Designing an antibody against a bacterial carrier domain, one candidate at a time

Picture the patch of target that our binder covers. Most of it is the face of a helix running from S37 to E48, with L38, V41 and M45 offering grease, R42 offering a positive charge, and E48 a negative one. Around it sit E14, I15 and L17 on one side, the loop residues E33 and T34, and on another side G54, M55, T56, P57, M60 and V61. So this is a greasy surface with charges dotted through it.

The target is a carrier domain-containing protein from bacteria, and the chain shown may be one domain of it. Residues are counted straight along each chain.

Target sequence: MSPNDLKLRDLLVEILLIDDEQYRDENGPDAIETWDSLAMVRIAMAVEEAFGYGMTPEEMVSLDSIGDIKAILRAHDTRFDG

The binder is an antibody Fv, with a heavy chain, HC, and a light chain, LC.

Starting design: VH: QVQLVQSGAEVKKPGSSVKVSCKASGGTFRYSIVSWVRQAPGQGLEWMGWILPVLGTPNYAQKFQGRVIITADESSNTAYMELNSLKSEDTAVYYCAKFDIGIYYYDDDYSGEDEYIWGQGTMVTVSS VL: DIVLTQTPLSLPVSLGDQASISCRSSQSYVDYYGETLLHWYLQKPGQSPKLLIYKVSNRYSGVPDRFSGSGSGTDFTLKISRVEAEDLGVYFCSQVGPNLQVTFGAGTKLELK

Predicted starting complex, target first:
């Protein structure tokens, strides 16, 4: 896993109270019961703090997966190589 | 330093509406819960609702549901509370306050020290 | 909704006394992370409320160590080890409850006797 993958995993595990095994690009609010509207805000705030990018309200409400978070961050100069 | 500055005192007639503003400075607005709390003369504190500016969707106390509208404008760092169909018992000081409802728990040592700051209050008097 | 009951409603003291204020909630509530968002505020005459204690027992920045909070479940206490003149005013507890609703106790007036 890349350093940015590890960083994103660690904050999502803490916010969503999930196992490392649940950190998969296809998992989102449908698969993770703890991913409610407040969790979405916690994720957005933590992502801004960790990666320097503040998601727009449109981006936040459109998140369907962890992969969507990575896609947004890749579009703003964050790499997930590895 | 974080400050909340509210609009000035208002005198209103029964049946009218009031809109109080709360401008935040010196901290983040986007992720801060802004609560509205009122205090009638000689009485305790009564929570009216809160808004999280980034979501734009308020949460209202049941007593005020249908009469209160809480909004936030991120471009001006300002929250608003509008109370409709005013009655004499709505005479009170109206406060805005930064409030933590559990947003910041992902960080072990986050104290939220720029949270829990209150505005100076806005006196709204409703008299015929 | 949680109802917070404060006792006593009026607490006459002499300076230097220990003071103890109770806040009881109508139901036990912890949030998703296991935290109790029960807070204590002091409102001095003509001023906005100011935070003293957050999350049951955490002293807010700049609050003297003569203030302490404790409790769990439905029973919470604010203690002042030696009351000073600047401590006079009305003390409120508050709690975030189910559906993220916020409630306040009715207040306890700490006054000289």
């Amino acid at each position: 896993m890349s350093p940015n993958d590890l960083k994103l995993r660690d904050l999502l595990v803490e916010i969503l109270l999930i196992d490392d095994e649940q950190y998969r690009d296809e998992n989102g609010p449908d698969a993770i019961e703890t991913w409610d509207s407040l969790a979405m805000v916690r994720i957005a705030m933590a992502v801004e703090e960790a990666f320097g990018y503040g998601m727009t309200p449109e981006e936040m409400v459109s998140l369907d997966s962890i992969g969507d978070i990575k896609a947004i961050l890749r579009a703003h100069d964050t790499r997930f190589d590895g | 330093q974080v400050q909340l500055v509210q609009s000035g005192a208002e005198v209103k007639k029964p049946g009218s509406s009031v809109k109080v503003s709360c401008k935040a400075s010196g901290g983040t607005f986007r992720y801060s819960i802004v609560s509205w709390v009122r205090q009638a003369p000689g009485q305790g504190l009564e929570w009216m609702g809160w808004i999280l500016p980034v979501l734009g969707t308020p949460n209202y106390a049941q007593k005020f549901q249908g009469r209160v509208i809480i909004t936030a404008d991120e471009s001006s760092n300002t929250a608003y509370m509008e109370l409709n169909s005013l009655k004499s018992e709505d005479t009170a000081v109206y406060y805005c306050a930064k409030f933590d409802i559990g947003i910041y728990y992902y960080d072990d040592d986050y104290s939220g020290e720029d949270e829990y700051i209150w505005g100076q209050g806005t006196m709204v008097t409703v008299s015929s | 909704d949680i109802v917070l009951t404060q006792t006593p409603l009026s607490l006459p003291v002499s300076l230097g006394d220990q003071a103890s204020i109770s806040c009881r909630s109508s139901q036990s509530y912890v949030d998703y992370y296991g935290e109790t968002l029960l807070h204590w505020y002091l409102q001095k005459p003509g001023q906005s409320p100011k935070l003293l204690i957050y999350k049951v027992s955490n002293r807010y920045s700049g609050v003297p160590d003569r203030f302490s909070g404790s409790g769990s479940g439905t029973d919470f206490t604010l203690k002042i080890s030696r009351v000073e003149a600047e401590d006079l005013g009305v003390y409120f507890c508050s709690q975030v409850g189910p559906n993220l609703q916020v409630t306040f106790g009715a207040g306890t007036k700490l006054e000289l006797k």

Every structure here is modelled and every effect on binding is computed from those models; none of it has been tested in the lab.

In the starting model, HC Y31 rests against target A44 and M45 and hydrogen-bonds to E48. HC R30 reaches the backbone of M55. HC L52, V54 and L55 all lean on V41, and V54 also meets M60. From the third heavy loop, I101 meets L38, and Y104 meets M45. On the light chain, Y32 sits against L17 and T34, while Y33 touches L17 and R42 and bonds to the backbone of I15. This is our first current lead, and each candidate is judged against whichever lead stands at the time.

The first candidate carries four swaps: HC Y31→R + I103→E + Y104→F + D107→T. We have met Y31 and Y104; I103 only grazes L38, R42 and M45, and D107 sits near E49, a negative charge facing a negative charge. What would you guess? The set is predicted to impair binding badly, so the lead stays. The new side chains cannot be placed reliably, so there are no new contacts to read. Trading the aromatic Y31 for a charged chain beside A44 and M45 may be part of the trouble, but four swaps together cannot be separated.

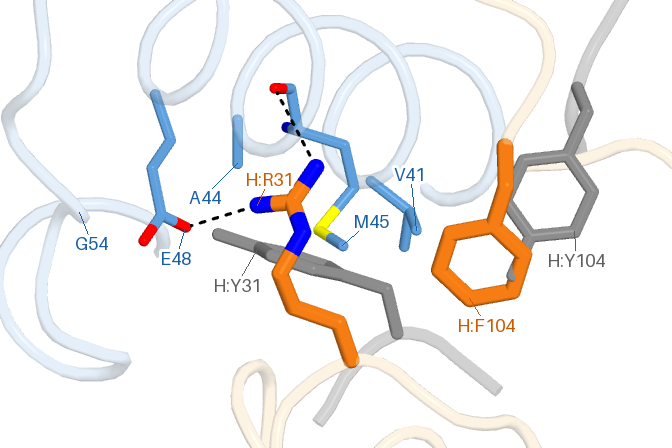
Close-up of HC Y31→R + Y104→F, with the old side chains gray, the new ones orange, and target residues V41, A44, M45, E48 and G54 blue. Here and below, any dashes link polar atoms that lie close in one sampled model; the text goes by what most predictions agree on, which may be fewer bonds.

Now one swap alone, HC Y31→N. The tyrosine gives a ring against A44 and M45 plus a hydrogen bond to E48; asparagine is polar but small and has no ring. This candidate is predicted to impair binding, and the lead is unchanged. Its modelled position is too uncertain to list contacts. Losing the ring is a likely reason, since polarity alone does not seem to be enough.

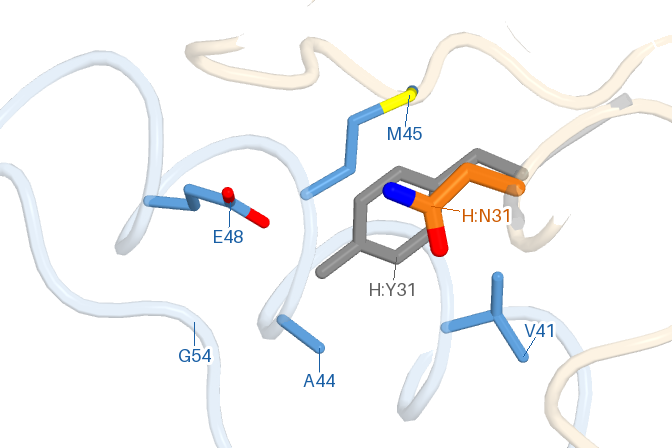
Close-up of HC Y31→N, laid onto the earlier design's pose, with target residues V41, A44, M45, E48 and G54.

Try the opposite trade at the same place: HC Y31→L. Leucine keeps the grease for A44 and M45 but has nothing to offer E48. Predicted binding falls a long way, and we keep the lead. Again the model gives no trustworthy contacts. Set beside the asparagine result, this suggests that the position wants a ring and a polar group in one side chain.

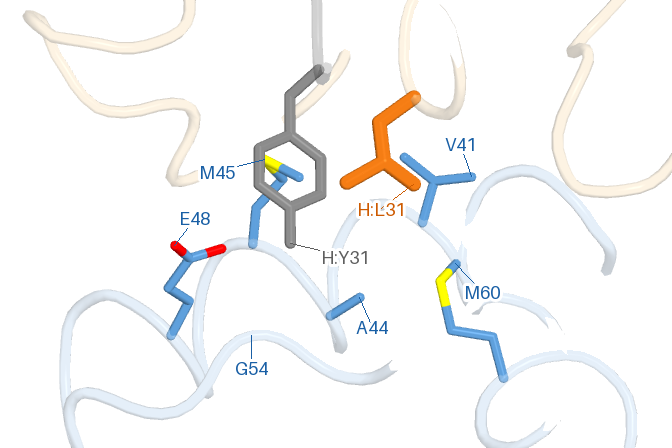
Close-up of HC Y31→L, with target residues V41, A44, M45, E48, G54 and M60.

Move to the far end of the third heavy loop, with HC E115→A. E115 makes no lasting contact with the target, and the swap removes a negative charge. This candidate is predicted to improve binding, and it becomes the current lead. A115 touches nothing either. Elsewhere, L52 now also meets S37 and L38, and L55 also meets S37, while Y106 leaves E14, and D107 and D108 no longer crowd E49 and E14. Any benefit is therefore indirect, and the contacts do not show how the swap brings it about.

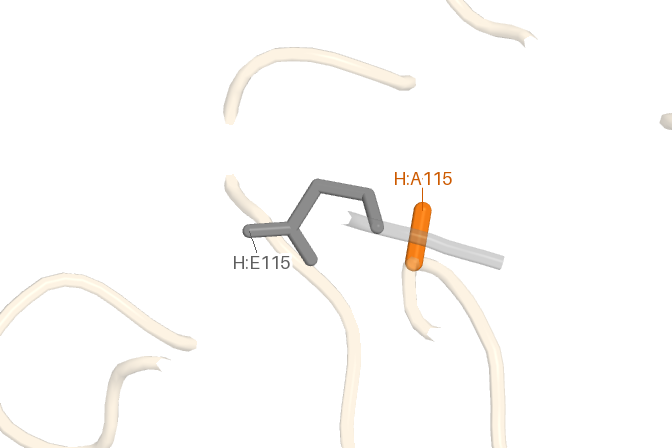
Close-up of HC E115→A, where no target residue is close enough to be drawn.

In this lead, HC Y31 rests against V41, A44, M45 and E48 and still bonds to E48. The next candidate changes its neighbour: HC R30→S. The arginine side chain hydrogen-bonds to the backbone of M55, and serine is much shorter. The swap is predicted to impair binding severely, so R30 stays. No dependable contacts can be read for the serine, but it is probably too short to replace that reach.

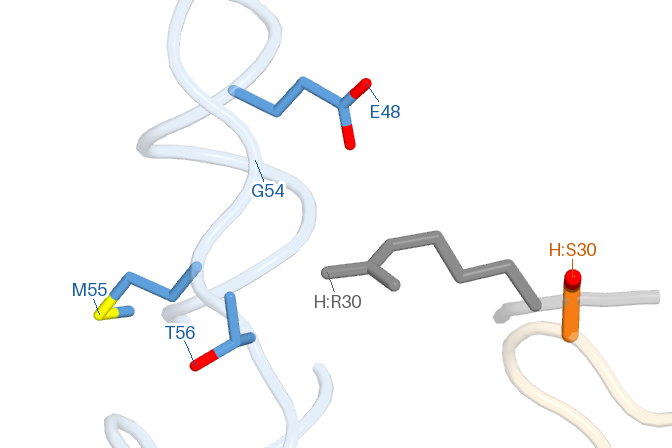
Close-up of HC R30→S, with target residues E48, G54, M55 and T56.

Here is a broader set: HC R30→S + Y31→H + I33→L + L52→V. R30 and Y31 do what we have just described, I33 only brushes L38, and L52 lies against S37, L38 and V41. Together the four are predicted to impair binding heavily, and the lead holds. S30 finds no lasting contact, H31 keeps V41 and M45 but loses the bond to E48, and V52 merely grazes S37 and V41. L33 does gain L38. The shorter valine probably covers less grease, though its share of the loss is unknown.

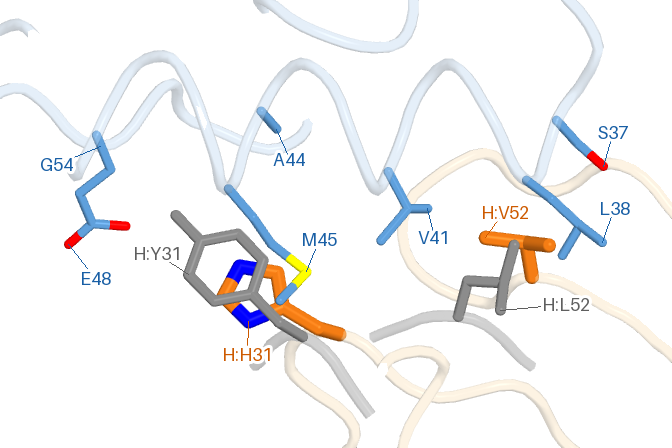
Close-up of HC Y31→H + L52→V, with target residues S37, L38, V41, A44, M45, E48 and G54.

The second heavy loop gets more attention in HC R30→S + L52→V + P53→I + L55→Y. P53 touches nothing steadily, while L55 nestles among S37, M40, V41 and M60. Can a larger ring take the place of that leucine? In this company, predicted binding drops sharply and the lead is kept. None of the new side chains has a trustworthy position. Tyrosine may be too bulky for the leucine's place, but R30→S already scores very poorly alone, so this set cannot tell us.

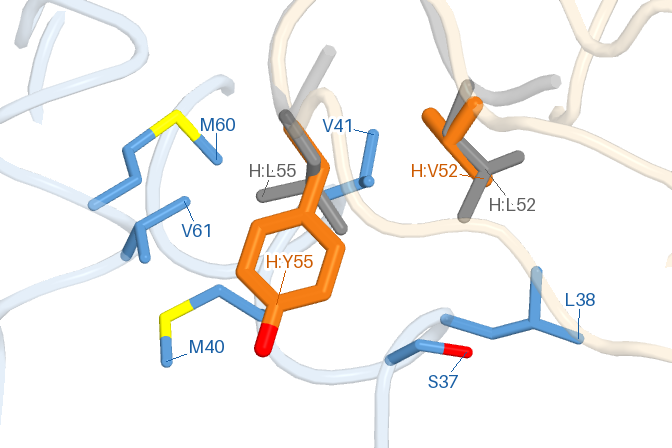
Close-up of HC L52→V + L55→Y, with target residues S37, L38, M40, V41, M60 and V61.

Another set spans two loops: HC Y31→N + I33→Y + I101→S + Y105→V. In the lead, I101 meets L38 and V41, and Y105 lies against R42. The candidate is predicted to be a much weaker binder, and nothing is carried forward. The model cannot settle its contacts. Serine at 101 gives up grease facing L38 and V41, which plausibly adds to the cost of losing Y31.

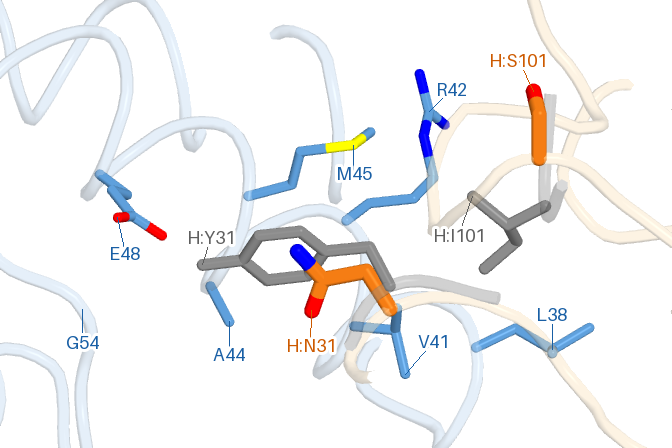
Close-up of HC Y31→N + I101→S, laid onto the earlier design's pose, with target residues L38, V41, R42, A44, M45, E48 and G54.

This one touches both chains: HC L55→E + Y104→V + Y105→I with LC Y32→S. In the lead, HC Y104 now meets L38, and LC Y32 lies against E33 and T34. The computed effect is a large loss of binding, so the lead survives. The whole pose shifts. E55 only skims S37 and V41, V104 loses the target, I105 just grazes R42, and S32 brushes D36. L52 also lets go of S37 and L38, and V54 of V41, while LC Y33 gains contact with R42. A negative charge in L55's greasy setting is a reasonable suspect, though not an isolated one.

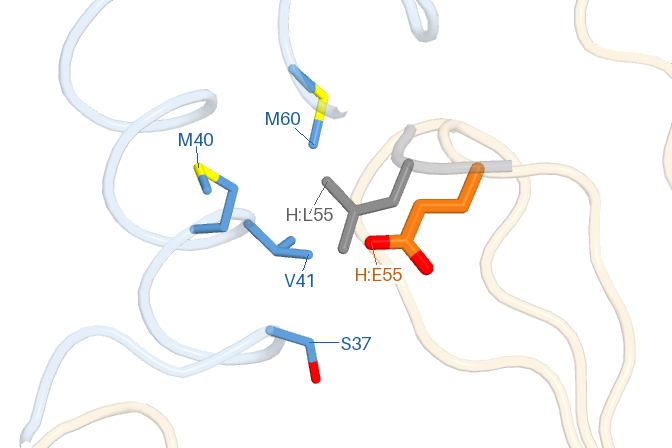
Close-up of HC L55→E, with target residues S37, M40, V41 and M60.

Over to the light chain for a single swap, LC Y33→N. This tyrosine bonds to the backbone of I15 and to R42, and rests against L17. Asparagine is polar too, but smaller. The swap is predicted to impair binding, and the tyrosine remains. N33 makes only glancing contact with I15, L17 and R42. It is probably too small to hold all three.

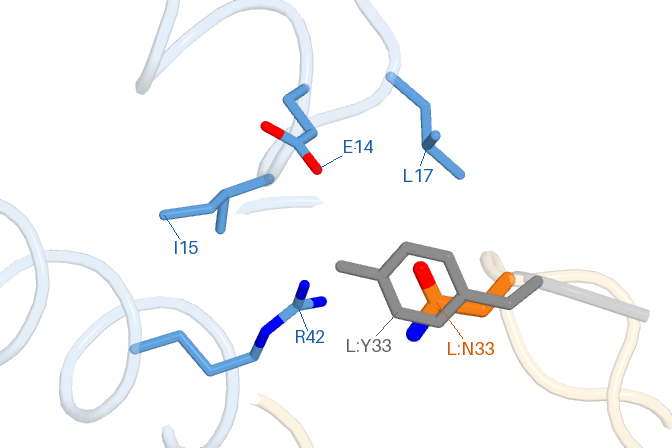
Close-up of LC Y33→N, with target residues E14, I15, L17 and R42.

Now two positive charges enter the second heavy loop: HC P53→R + L55→R + Y106→V with LC Y32→N. P53 has no steady partner, Y106 only skims R42, and L55 and LC Y32 have the contacts already described. The lead stays, because this set is predicted to impair binding greatly. The new contacts are not resolved. Putting a charge where L55 meets M40, V41 and M60 is a likely cost, but the other swaps blur the picture.

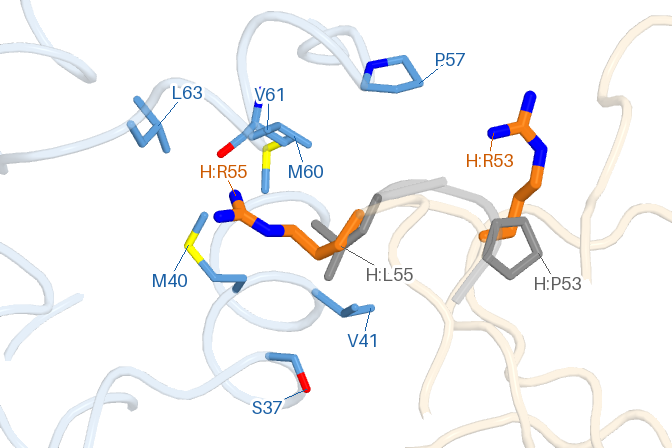
Close-up of HC P53→R + L55→R, laid onto the earlier design's pose, with target residues S37, M40, V41, P57, M60, V61 and L63.

Some gentler-looking trades come next: HC R30→K + V54→A + Y105→V with LC Y33→W. Lysine keeps the charge of R30, alanine trims V54 where it meets V41, and tryptophan keeps a ring at LC 33. Even so, modelled binding is far worse, and the lead is untouched. The placements are too uncertain to interpret. Smaller side chains at HC 54 and 105 may leave V41 and R42 less covered, though no single swap can be blamed.

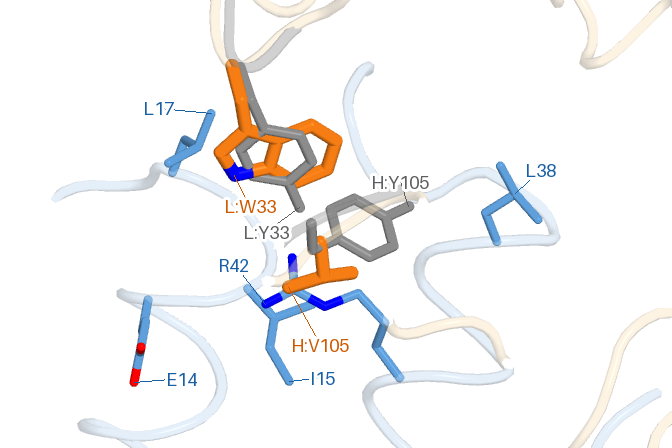
Close-up of HC Y105→V with LC Y33→W, laid onto the earlier design's pose, with target residues E14, I15, L17, L38 and R42.

Consider HC R30→S + I33→V + T57→I with LC Y32→N. T57 makes no lasting contact, and the other three we know. The candidate is predicted to impair binding, and it is not carried forward. S30 and V33 find no steady partner, I57 only grazes S37, and N32 keeps T34 but loses E33. HC Y106 picks up M45. The lost arginine reach is a likely cost. Yet R30→S fared even worse alone, and the contacts do not fully explain why.

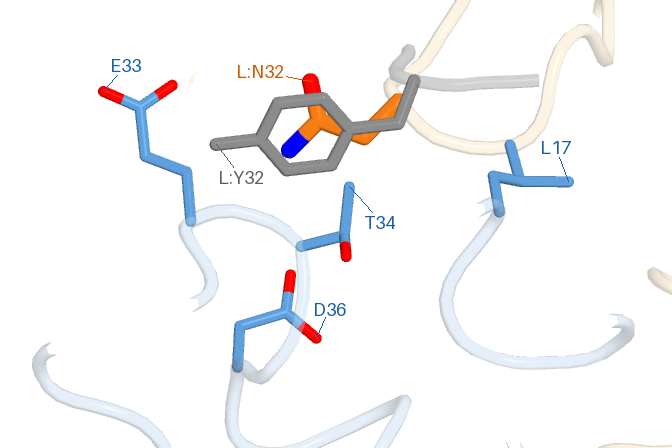
Close-up of LC Y32→N, with target residues L17, E33, T34 and D36.

A stripped-down set follows: HC Y31→S + V54→K + L55→S + Y104→G. It removes the Y31 ring, puts a charge where V54 meets V41, and shrinks both L55 and Y104. Predicted binding collapses, and the lead is kept. No new contact can be trusted. The broad loss of greasy and aromatic surface fits the result, without saying which swap matters most.

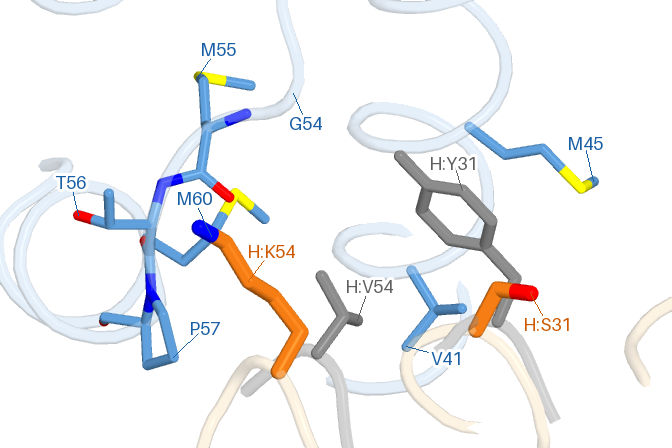
Close-up of HC Y31→S + V54→K, laid onto the earlier design's pose, with target residues V41, M45, G54, M55, T56, P57 and M60.

What if L55 changes alone, and only to another greasy residue? The swap is HC L55→M, at the spot touching S37, M40, V41 and M60. It is predicted to impair binding strongly, so leucine stays. M55 keeps M40 and M60 but loses S37 and V41. Grease alone does not seem sufficient here; side-chain shape probably matters as well.

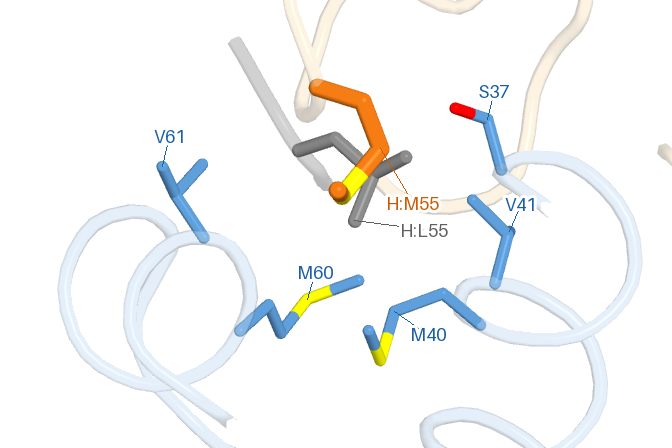
Close-up of HC L55→M, with target residues S37, M40, V41, M60 and V61.

Next, HC Y105→Q by itself. The tyrosine ring lies against R42; glutamine is polar and has no ring. The swap is predicted to impair binding, and the lead remains. Q105 holds nothing steadily and the pose shifts. HC Y104 reaches M45, Y106 reaches E14 and LC Y33 meets R42, but L52 loses S37 and L38, and L55 loses M40. The missing ring against R42 is the simplest explanation.

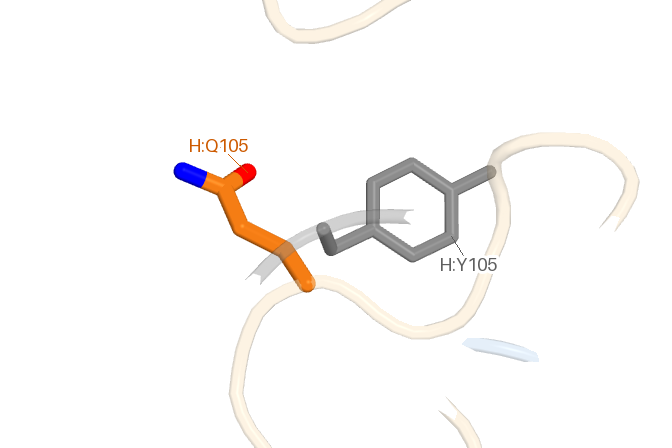
Close-up of HC Y105→Q, with the old binder laid onto the new pose and no target residue close enough to be drawn.

This candidate combines HC F99→I + G102→E + D109→Y with LC Y32→K. F99, G102 and D109 have no steady contact in the lead, while LC Y32 rests against E33 and T34. The set is predicted to improve binding, and all four swaps go into the new current lead. E102 forms a salt bridge with R42 and meets M45. K32 keeps E33 and T34 and adds a hydrogen bond to the backbone of E33. LC Y33 gains the backbone of T34 but gives up its bond to R42. I99 and Y109 still touch nothing steadily. The opposite charges of E102 and R42 offer a plausible reason, but the swaps were not tried apart.

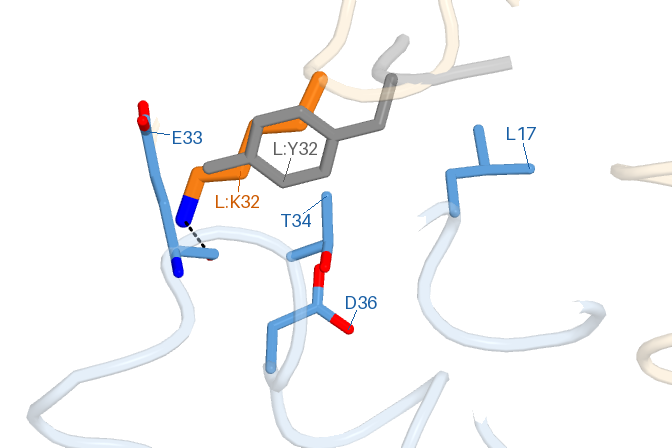
Close-up of LC Y32→K, with target residues L17, E33, T34 and D36.

Against this lead comes HC R30→K + Y31→D + Y105→R with LC L100→I. LC L100 sits against L38, and the three heavy-chain residues hold their familiar places. The set is predicted to impair binding greatly, so the lead stands. There are plenty of new contacts. K30 forms a salt bridge with E48 but no longer reaches M55. D31 keeps only M45. R105 bonds to the backbone of E14 and I15 and touches I15, L17 and R42, while LC I100 loses L38. LC K32 pairs with D36, and LC Y33 trades the backbone of I15 for D36. HC I101 gains a backbone hydrogen bond to R42. One likely penalty is R105 sitting close to R42, positive beside positive.

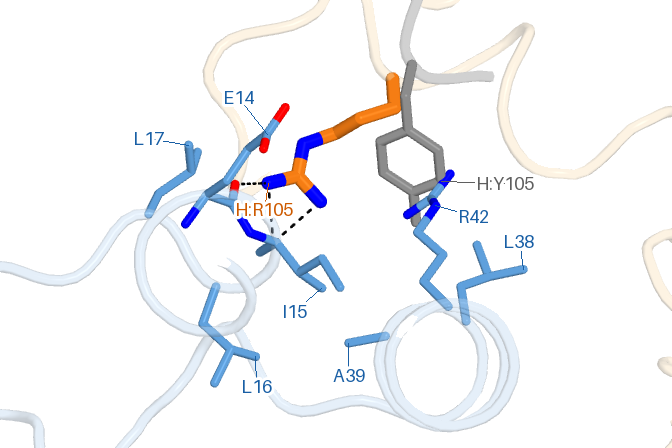
Close-up of HC Y105→R, with target residues E14, I15, L16, L17, L38, A39 and R42.

That leaves the lead with HC E115→A, F99→I, G102→E and D109→Y, plus LC Y32→K, as the overall best. Its computed binding is far better than the starting design's.

Best design: VH: QVQLVQSGAEVKKPGSSVKVSCKASGGTFRYSIVSWVRQAPGQGLEWMGWILPVLGTPNYAQKFQGRVIITADESSNTAYMELNSLKSEDTAVYYCAKIDIEIYYYDDYYSGEDAYIWGQGTMVTVSS VL: DIVLTQTPLSLPVSLGDQASISCRSSQSYVDKYGETLLHWYLQKPGQSPKLLIYKVSNRYSGVPDRFSGSGSGTDFTLKISRVEAEDLGVYFCSQVGPNLQVTFGAGTKLELK

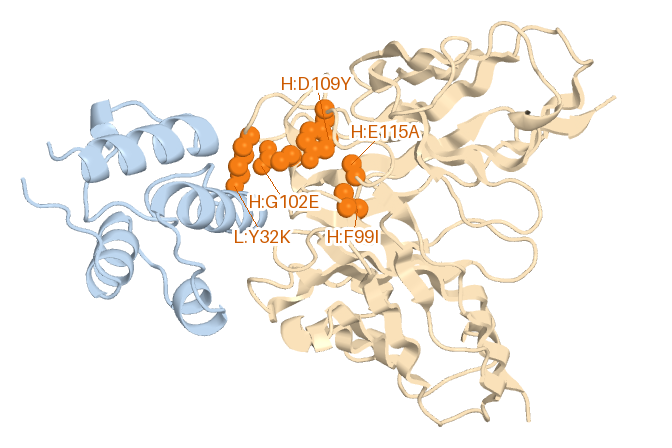
The whole final complex, with the target pale blue, the binder pale orange, and the side chains that differ from the start shown as orange spheres.

So what does this target want from a binder, as far as the predictions go? At HC 31 they favor tyrosine, a ring with a polar group, between the V41, A44 and M45 grease and E48. Asparagine and leucine each lose when tried alone, and every set that replaces this tyrosine loses too. At HC 30 they favor arginine, reaching the backbone of M55. Serine alone is costly, and lysine appears only in losing sets, so charge by itself may not be enough.

At HC 55 the predictions favor leucine in particular. Even methionine alone loses badly, and the sets bringing in tyrosine, glutamate, arginine or serine do no better. HC L52 and V54 extend the same greasy contact with V41. Their replacements were tried only in losing groups, so keeping them is sensible rather than proven.

Around R42, the predictions favor an aromatic residue at HC 105, since glutamine alone loses. A negative charge at HC 102 looks promising, but it arrived with three other swaps. On the light chain, tyrosine at 33 is favored over asparagine, holding the I15 and L17 side. Lysine at 32 suits the E33 and T34 edge in the model, with the same doubt about shared credit.

What to avoid, on this evidence, is trimming or charging the greasy contacts around V41 and M60, or placing a positive charge close to R42. And look beyond the contacts: removing the negative charge at HC 115 is predicted to help on its own, though that residue never touches the target.